# Replacements in an antibody Fv against a sigma factor 54 DNA-binding domain

Target, a bacterial RNA polymerase sigma factor 54 DNA-binding domain-containing protein: MPRSQEGLTELSSVAVREMIRKMVEEEDPNHPLKDQEIVGRLKAQNVELARRTVAKYRMELSIPSASRRKRLS

Starting Fv, numbered sequentially along each chain: VH: QVQLKESGPGLVAPSQSLSITCTVSGFSLTSYSVHWVRQPPGKGLEWLGVILSYGRIKYNSALMSRLSINRDNSKSQVFLKLNSLQTDDTAIYYCAREDPESLFHIDYWGQGTLVTVSA VL: DIQMTQSPASLSASVGETVTITCRASENVLLLPAWYQHKQGKSPQLLVYNLKNLAEGVPSRFSGSGSGTQFSLKINSLQPEDFGSYYCQHFLRSPLTFGGGTKLEIK

Structure prediction before any mutation:
Amino acid sequence: MPRSQEGLTELSSVAVREMIRKMVEEEDPNHPLKDQEIVGRLKAQNVELARRTVAKYRMELSIPSASRRKRLS
Amino acid sequence: QVQLKESGPGLVAPSQSLSITCTVSGFSLTSYSVHWVRQPPGKGLEWLGVILSYGRIKYNSALMSRLSINRDNSKSQVFLKLNSLQTDDTAIYYCAREDPESLFHIDYWGQGTLVTVSA
Amino acid sequence: DIQMTQSPASLSASVGETVTITCRASENVLLLPAWYQHKQGKSPQLLVYNLKNLAEGVPSRFSGSGSGTQFSLKINSLQPEDFGSYYCQHFLRSPLTFGGGTKLEIK
């Protein structure tokens, strides 16, 4: 789990997975978010995860890799 | 430097349509999302919808049948249209910006424009 | 839809007092609602976002807290410029609803 912050020490993996789902749902389909970009956005929200953990959560949500999500223009 | 400004008709009759233009400066519409929010007199803020930086639009389902959002990126303008107006559509209408890379908050608001729908 | 229940609806307090405004979500909205201040005749302004981050220029007497479905905005040592209305907003999924608002008035 990400390192806790005061007032958010009980953030669950369910909550983090929902954040990842929302990010992908709202991404530009022509420039989908790479896992490292998701790491960066989570860090801006004070949620620190390794890239491999982001990939694991993304796969558990049945979300393909960025390259597979990409829409060619 | 970041600025959003709404321009609307002021007074509109019931059953007609409302059109409001949000003109932005200091940022590109292709890089940020723009929300629409209204506040009826004496009431709270009501979220109407958002146009995302790449052009996807989401609406408040309660208004979805009457509401449309569009934009013209070259003019730095976002448009709100609300059809079949009723008197309870009277409100101050705001456009507001969200940074898609920062997510989970609106960072800049327009000044708001009052629209009165009177019978 | 996620409902945001904000309390109290109105609050009277004196300069120098400490007040707390609460916001309850109908389900877990993850990290945090944003909090906005809306003074009469002006546009809303961001106060607090995600985790407890203060927007630029917001004094440290403001603080956000909470977890799960229960969130609070605390204003220590009220100043005359703090009177006005306050709103929470969630960003989990559409519609991105606001709380009903809290009007903070001078006693």

All structures and binding effects described here are computed, not measured.

## L:Asn53Leu

Predicted binding is weaker for L:Asn53Leu than for the starting design. In CDR-L2, L:Asn53 only grazes target Asn46 (H: and L: mark the heavy and light chains; target residues have no prefix). Leucine may suit this polar neighbour less well, but the mutant cannot be placed reliably on the target.

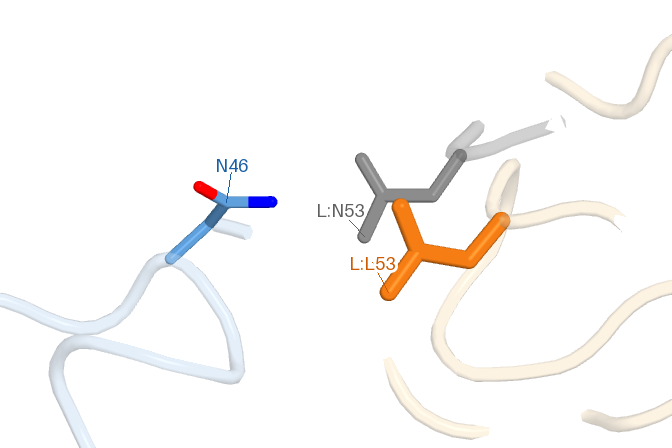
L:Asn53Leu near Asn46, with the old side chain gray, the new one orange and target residues blue. Here and below, any dashes link polar atoms that lie close in one sampled model; the description keeps to bonds found in a majority of the models.

## H:Lys58Tyr

The calculation disfavors H:Lys58Tyr. The CDR-H2 lysine lies against Glu26 and forms a salt bridge with it. The mutant's pose is uncertain, but losing a positive charge beside this acidic patch is a plausible cost.

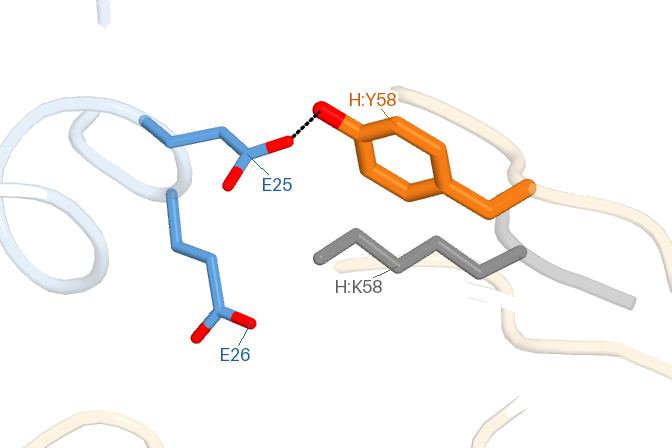
H:Lys58Tyr with Glu25 and Glu26.

## H:Arg56Asn + H:Ser102His + H:Phe104Leu

This triple mutant ranks worse. Originally, H:Arg56 hydrogen-bonds to the Glu25 backbone, while in CDR-H3 the H:Ser102 backbone bonds to Gln45 and H:Phe104 rests against Lys22 and Gln45. No dependable pose emerges, and the replacements' effects cannot be separated.

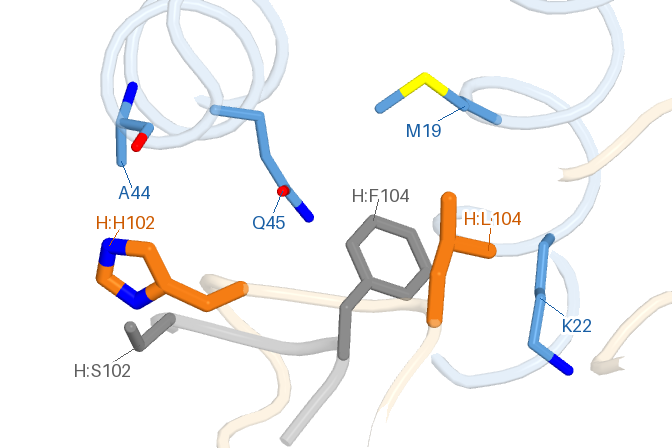
H:Phe104Leu and H:Ser102His with Met19, Lys22, Ala44 and Gln45.

## H:Tyr54Glu

H:Tyr54Glu gives a predicted loss. The CDR-H2 tyrosine covers Glu26, Glu27, Asp28 and Pro29 and hydrogen-bonds to the Glu27 backbone. Glutamate removes the ring and brings negative charge to an acidic stretch, a likely mismatch, although the new contacts are unresolved.

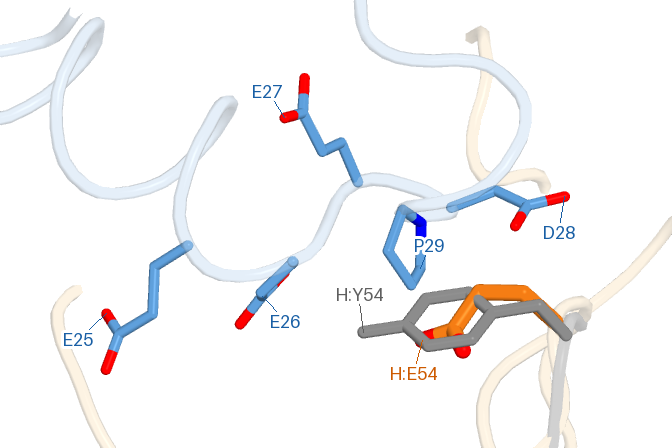
H:Tyr54Glu, laid onto the earlier design's pose, with Glu25 through Pro29.

## L:Lys52Arg

L:Lys52Arg leaves the ranking essentially unchanged, and the starting design remains the running best. The CDR-L2 lysine barely reaches Glu6 and Gly7. The mutant's pose is unclear, but keeping the charge at a peripheral site would be expected to matter little.

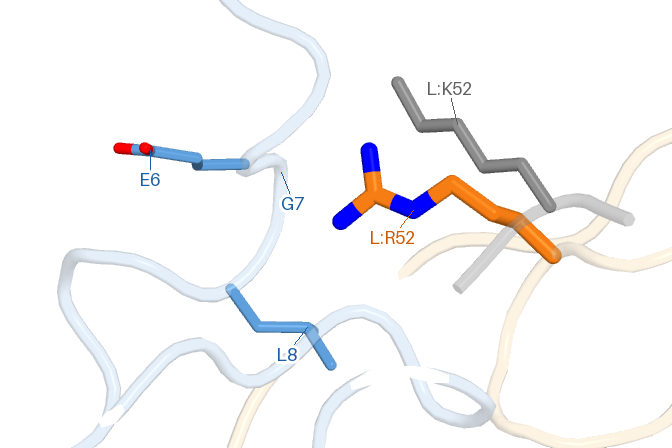
L:Lys52Arg with Glu6, Gly7 and Leu8.

## L:Phe91Asp

L:Phe91Asp is favored by the calculation and becomes the running best. In CDR-L3, phenylalanine hydrogen-bonds to Lys22 through its own backbone, whereas aspartate forms a salt bridge with that lysine. The pose shifts: H:Arg56 and H:Lys58 gain salt bridges to Glu25, giving up their respective bonds to the Glu25 backbone and Glu26. The added charge pairing probably contributes to the gain.

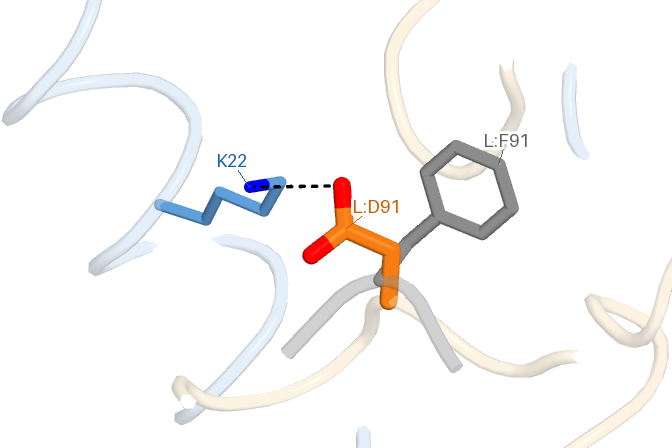
L:Phe91Asp with Lys22.

## H:Phe104Tyr + L:Leu31Ser + L:Leu92Gln

Together these replacements produce a large predicted loss. In the running best, H:Phe104 contacts Met19, Lys22 and Gln45; L:Leu92 contacts Ala15, Glu18 and Met19; and L:Leu31, in CDR-L1, skims Asn46. All become more polar, which may weaken packing around Met19, but no trustworthy pose is available to support this.

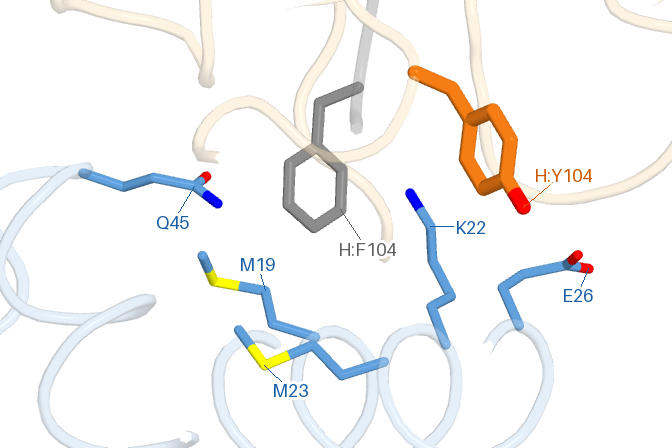
H:Phe104Tyr with Met19, Lys22, Met23, Glu26 and Gln45.

## H:Ile57Thr + L:Leu32Phe + L:Leu92Tyr

This combination comes out behind in the prediction. Neither residue at H:57 makes a steady target contact. In CDR-L1, L:Leu32 meets Met19 and Gln45, whereas phenylalanine meets Glu18, Met19 and Lys22. L:Tyr92 keeps only Glu18, losing Ala15 and Met19. The pose moves and H:Arg56 loses its Glu25 salt bridge, perhaps in response to the bulkier rings.

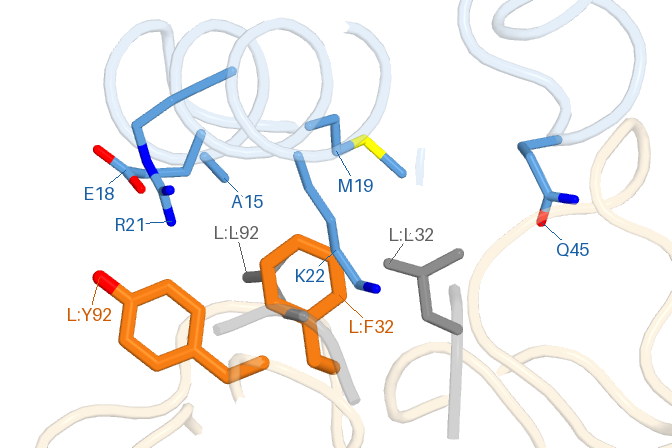
L:Leu92Tyr and L:Leu32Phe with Ala15, Glu18, Met19, Arg21, Lys22 and Gln45.

## H:Leu52Trp + H:Ser102Arg + L:Leu32Arg

Predicted binding is far weaker for this mutant. Beforehand, H:Leu52 in CDR-H2 sits against Glu26, the H:Ser102 backbone bonds to Gln45, and L:Leu32 touches Met19 and Gln45. Added bulk, or a charge beside Met19, could be responsible, but the binding mode is undetermined and no replacement is isolated.

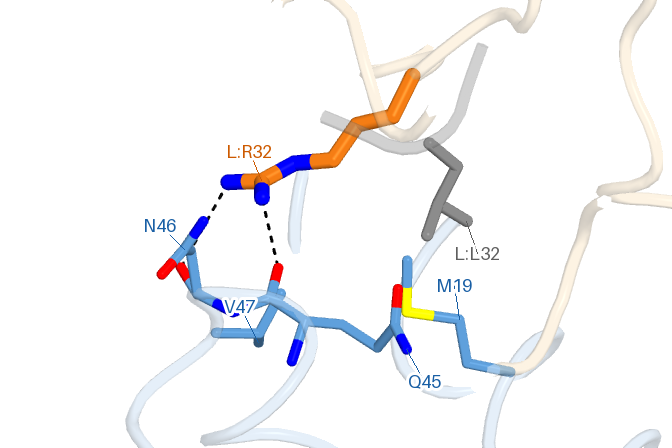
L:Leu32Arg with Met19, Gln45, Asn46 and Val47.

## L:Leu32Phe

On its own, L:Leu32Phe ranks worse than the running best. The ring keeps Met19 but trades Gln45 for Glu18. In the shifted pose, H:Arg56 and H:Lys58 lose their Glu25 salt bridges, while H:Lys58 regains Glu26 and H:Tyr54 bonds again to the Glu27 backbone. Leucine appears to fit this site better.

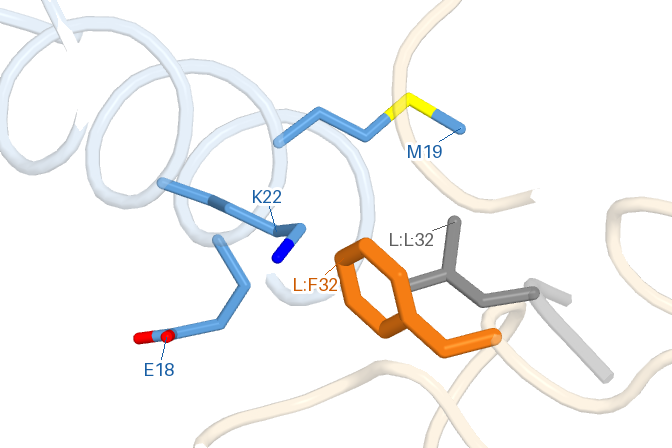
L:Leu32Phe with Glu18, Met19 and Lys22, the old binder laid onto the new pose.

## H:Leu103Gly + H:Phe104Tyr + L:Asn28Tyr

The calculation disfavors this set. H:Leu103 in CDR-H3 lies against Lys22, Met23 and Glu26, whereas glycine merely brushes Gln45. H:Tyr104 retains Lys22 and Gln45 but loses Met19. In CDR-L1, L:Asn28 hydrogen-bonds to Ser12, while tyrosine leans on Leu11 instead. Reduced cover of the methionines is a possible cause, though no single replacement can be blamed.

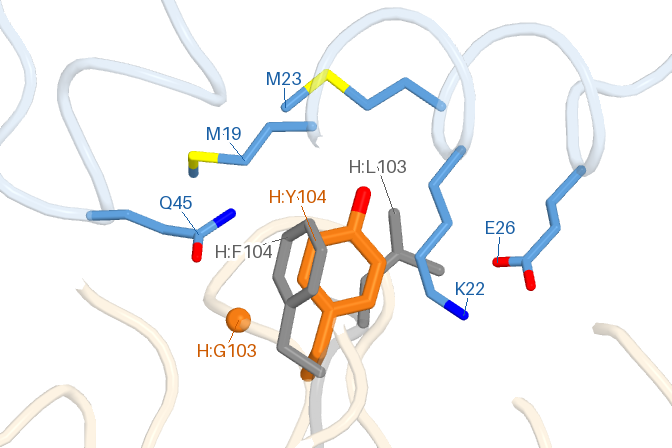
H:Phe104Tyr and H:Leu103Gly with Met19, Lys22, Met23, Glu26 and Gln45.

## L:Leu92Glu

A predicted loss follows L:Leu92Glu. Glutamate gives up the leucine's contacts with Ala15 and Met19 and sits close to the like-charged Glu18. The pose changes, and the Glu25 salt bridges of H:Arg56 and H:Lys58 disappear. Lost nonpolar contact and charge repulsion probably both contribute.

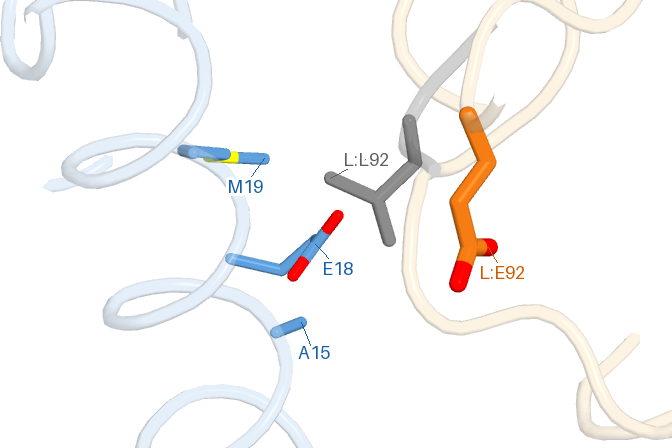
L:Leu92Glu with Ala15, Glu18 and Met19.

## H:Leu103Gln + L:Asp91Tyr + L:Arg93Glu

These replacements bring a large predicted gain and form the new running best. Like leucine, H:Gln103 contacts Met23, but it also hydrogen-bonds to Glu26 and Arg41 and, through its backbone, to Gln45. L:Tyr91 exchanges the aspartate's Lys22 salt bridge for packing and a hydrogen bond with Glu26. In CDR-L3, L:Arg93 lies against Glu18, whereas glutamate only just reaches Lys22.

As the pose shifts, H:Tyr54 gains bonds to the Glu26 and Glu27 backbones, while H:Ser102 and H:Phe104 lose their Gln45 interactions. The hydrogen-bond network around Glu26 is an attractive explanation, but the credit belongs to the set.

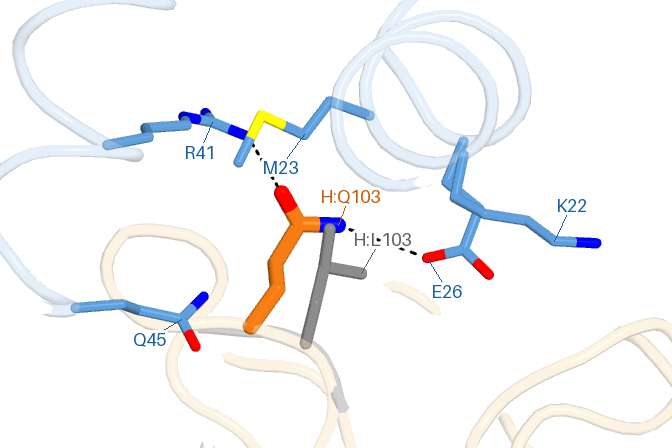
H:Leu103Gln with Lys22, Met23, Glu26, Arg41 and Gln45.

## H:Glu98Leu + L:Leu32Phe + L:Lys52Asn

This mutant falls behind the running best in the prediction. Leucine removes the like-charge approach of H:Glu98, in CDR-H3, to Glu26 but makes no steady contact itself. Neither residue at L:52 engages the target. L:Phe32 extends the leucine's Met19 contact to Glu18 and Lys22. Meanwhile, H:Gln103 loses its bonds to Glu26 and Arg41, which may outweigh any relief of repulsion.

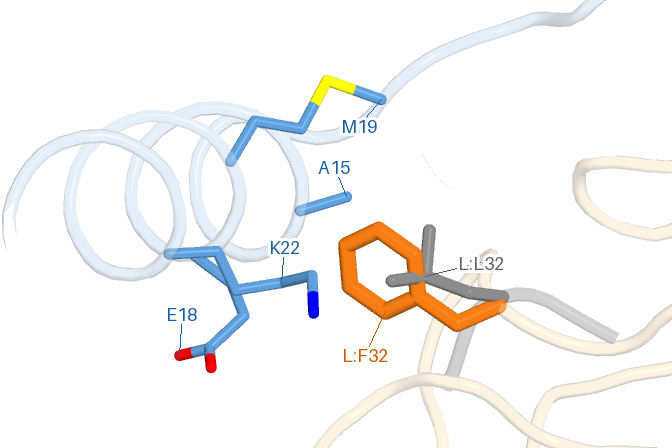
L:Leu32Phe with Ala15, Glu18, Met19 and Lys22, the old binder laid onto the new pose.

## H:Arg56Lys

H:Arg56Lys ranks worse. Arginine forms both a salt bridge with Glu25 and a hydrogen bond to its backbone, whereas lysine hardly contacts that residue. Charge alone seems insufficient; the reach and multiple donors of the guanidinium group probably matter.

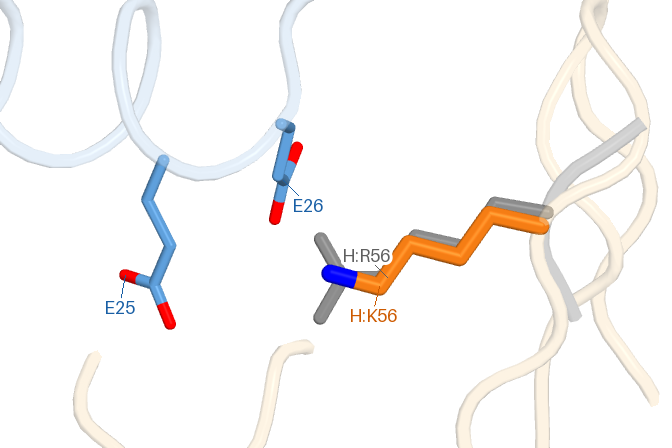
H:Arg56Lys with Glu25 and Glu26.

## Final design and target preferences

The best design overall carries H:Leu103Gln + L:Phe91Tyr + L:Arg93Glu relative to the start. It ranks far better than the starting Fv, and its predicted interface is moderately confident.

Final sequence: VH: QVQLKESGPGLVAPSQSLSITCTVSGFSLTSYSVHWVRQPPGKGLEWLGVILSYGRIKYNSALMSRLSINRDNSKSQVFLKLNSLQTDDTAIYYCAREDPESQFHIDYWGQGTLVTVSA VL: DIQMTQSPASLSASVGETVTITCRASENVLLLPAWYQHKQGKSPQLLVYNLKNLAEGVPSRFSGSGSGTQFSLKINSLQPEDFGSYYCQHYLESPLTFGGGTKLEIK

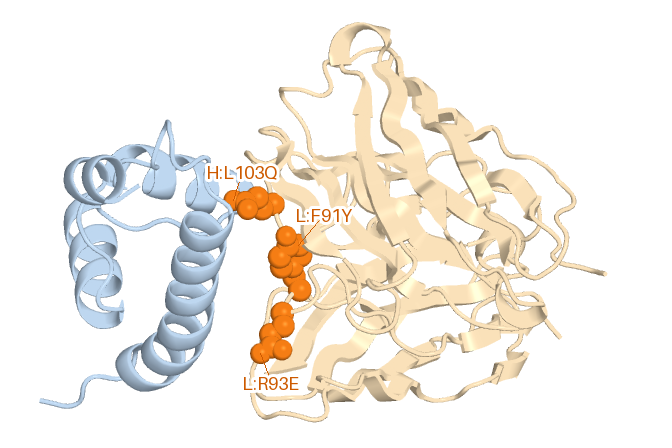
The final complex, with the target pale blue, the binder pale orange and side chains that differ from the start as orange spheres.

The predictions favor meeting the acidic stretch from Glu25 to Asp28 with arginine at H:56, lysine at H:58 and tyrosine at H:54. Glu26 is central, accepting hydrogen bonds from H:Gln103 and L:Tyr91, which arrive together with L:Glu93 and are not tested individually. Nearby, Arg41 forms a salt bridge with H:Glu101, and L:Asn50 and L:Asn53 provide polar partners for Gln45 and Asn46.

The helical face bearing Met19 and Met23 appears to suit the nonpolar H:Phe104 and L:Leu32. Leucine also fares best among the residues tried at L:92, although it is not a main contact in the final model.

The calculations argue against acidic side chains at H:54 or L:92, uncharged tyrosine at H:58, lysine at H:56, leucine at L:53 and phenylalanine at L:32. Mutants that put tyrosine at H:104 or glycine at H:103 are also disfavored, though these replacements are tested only alongside others.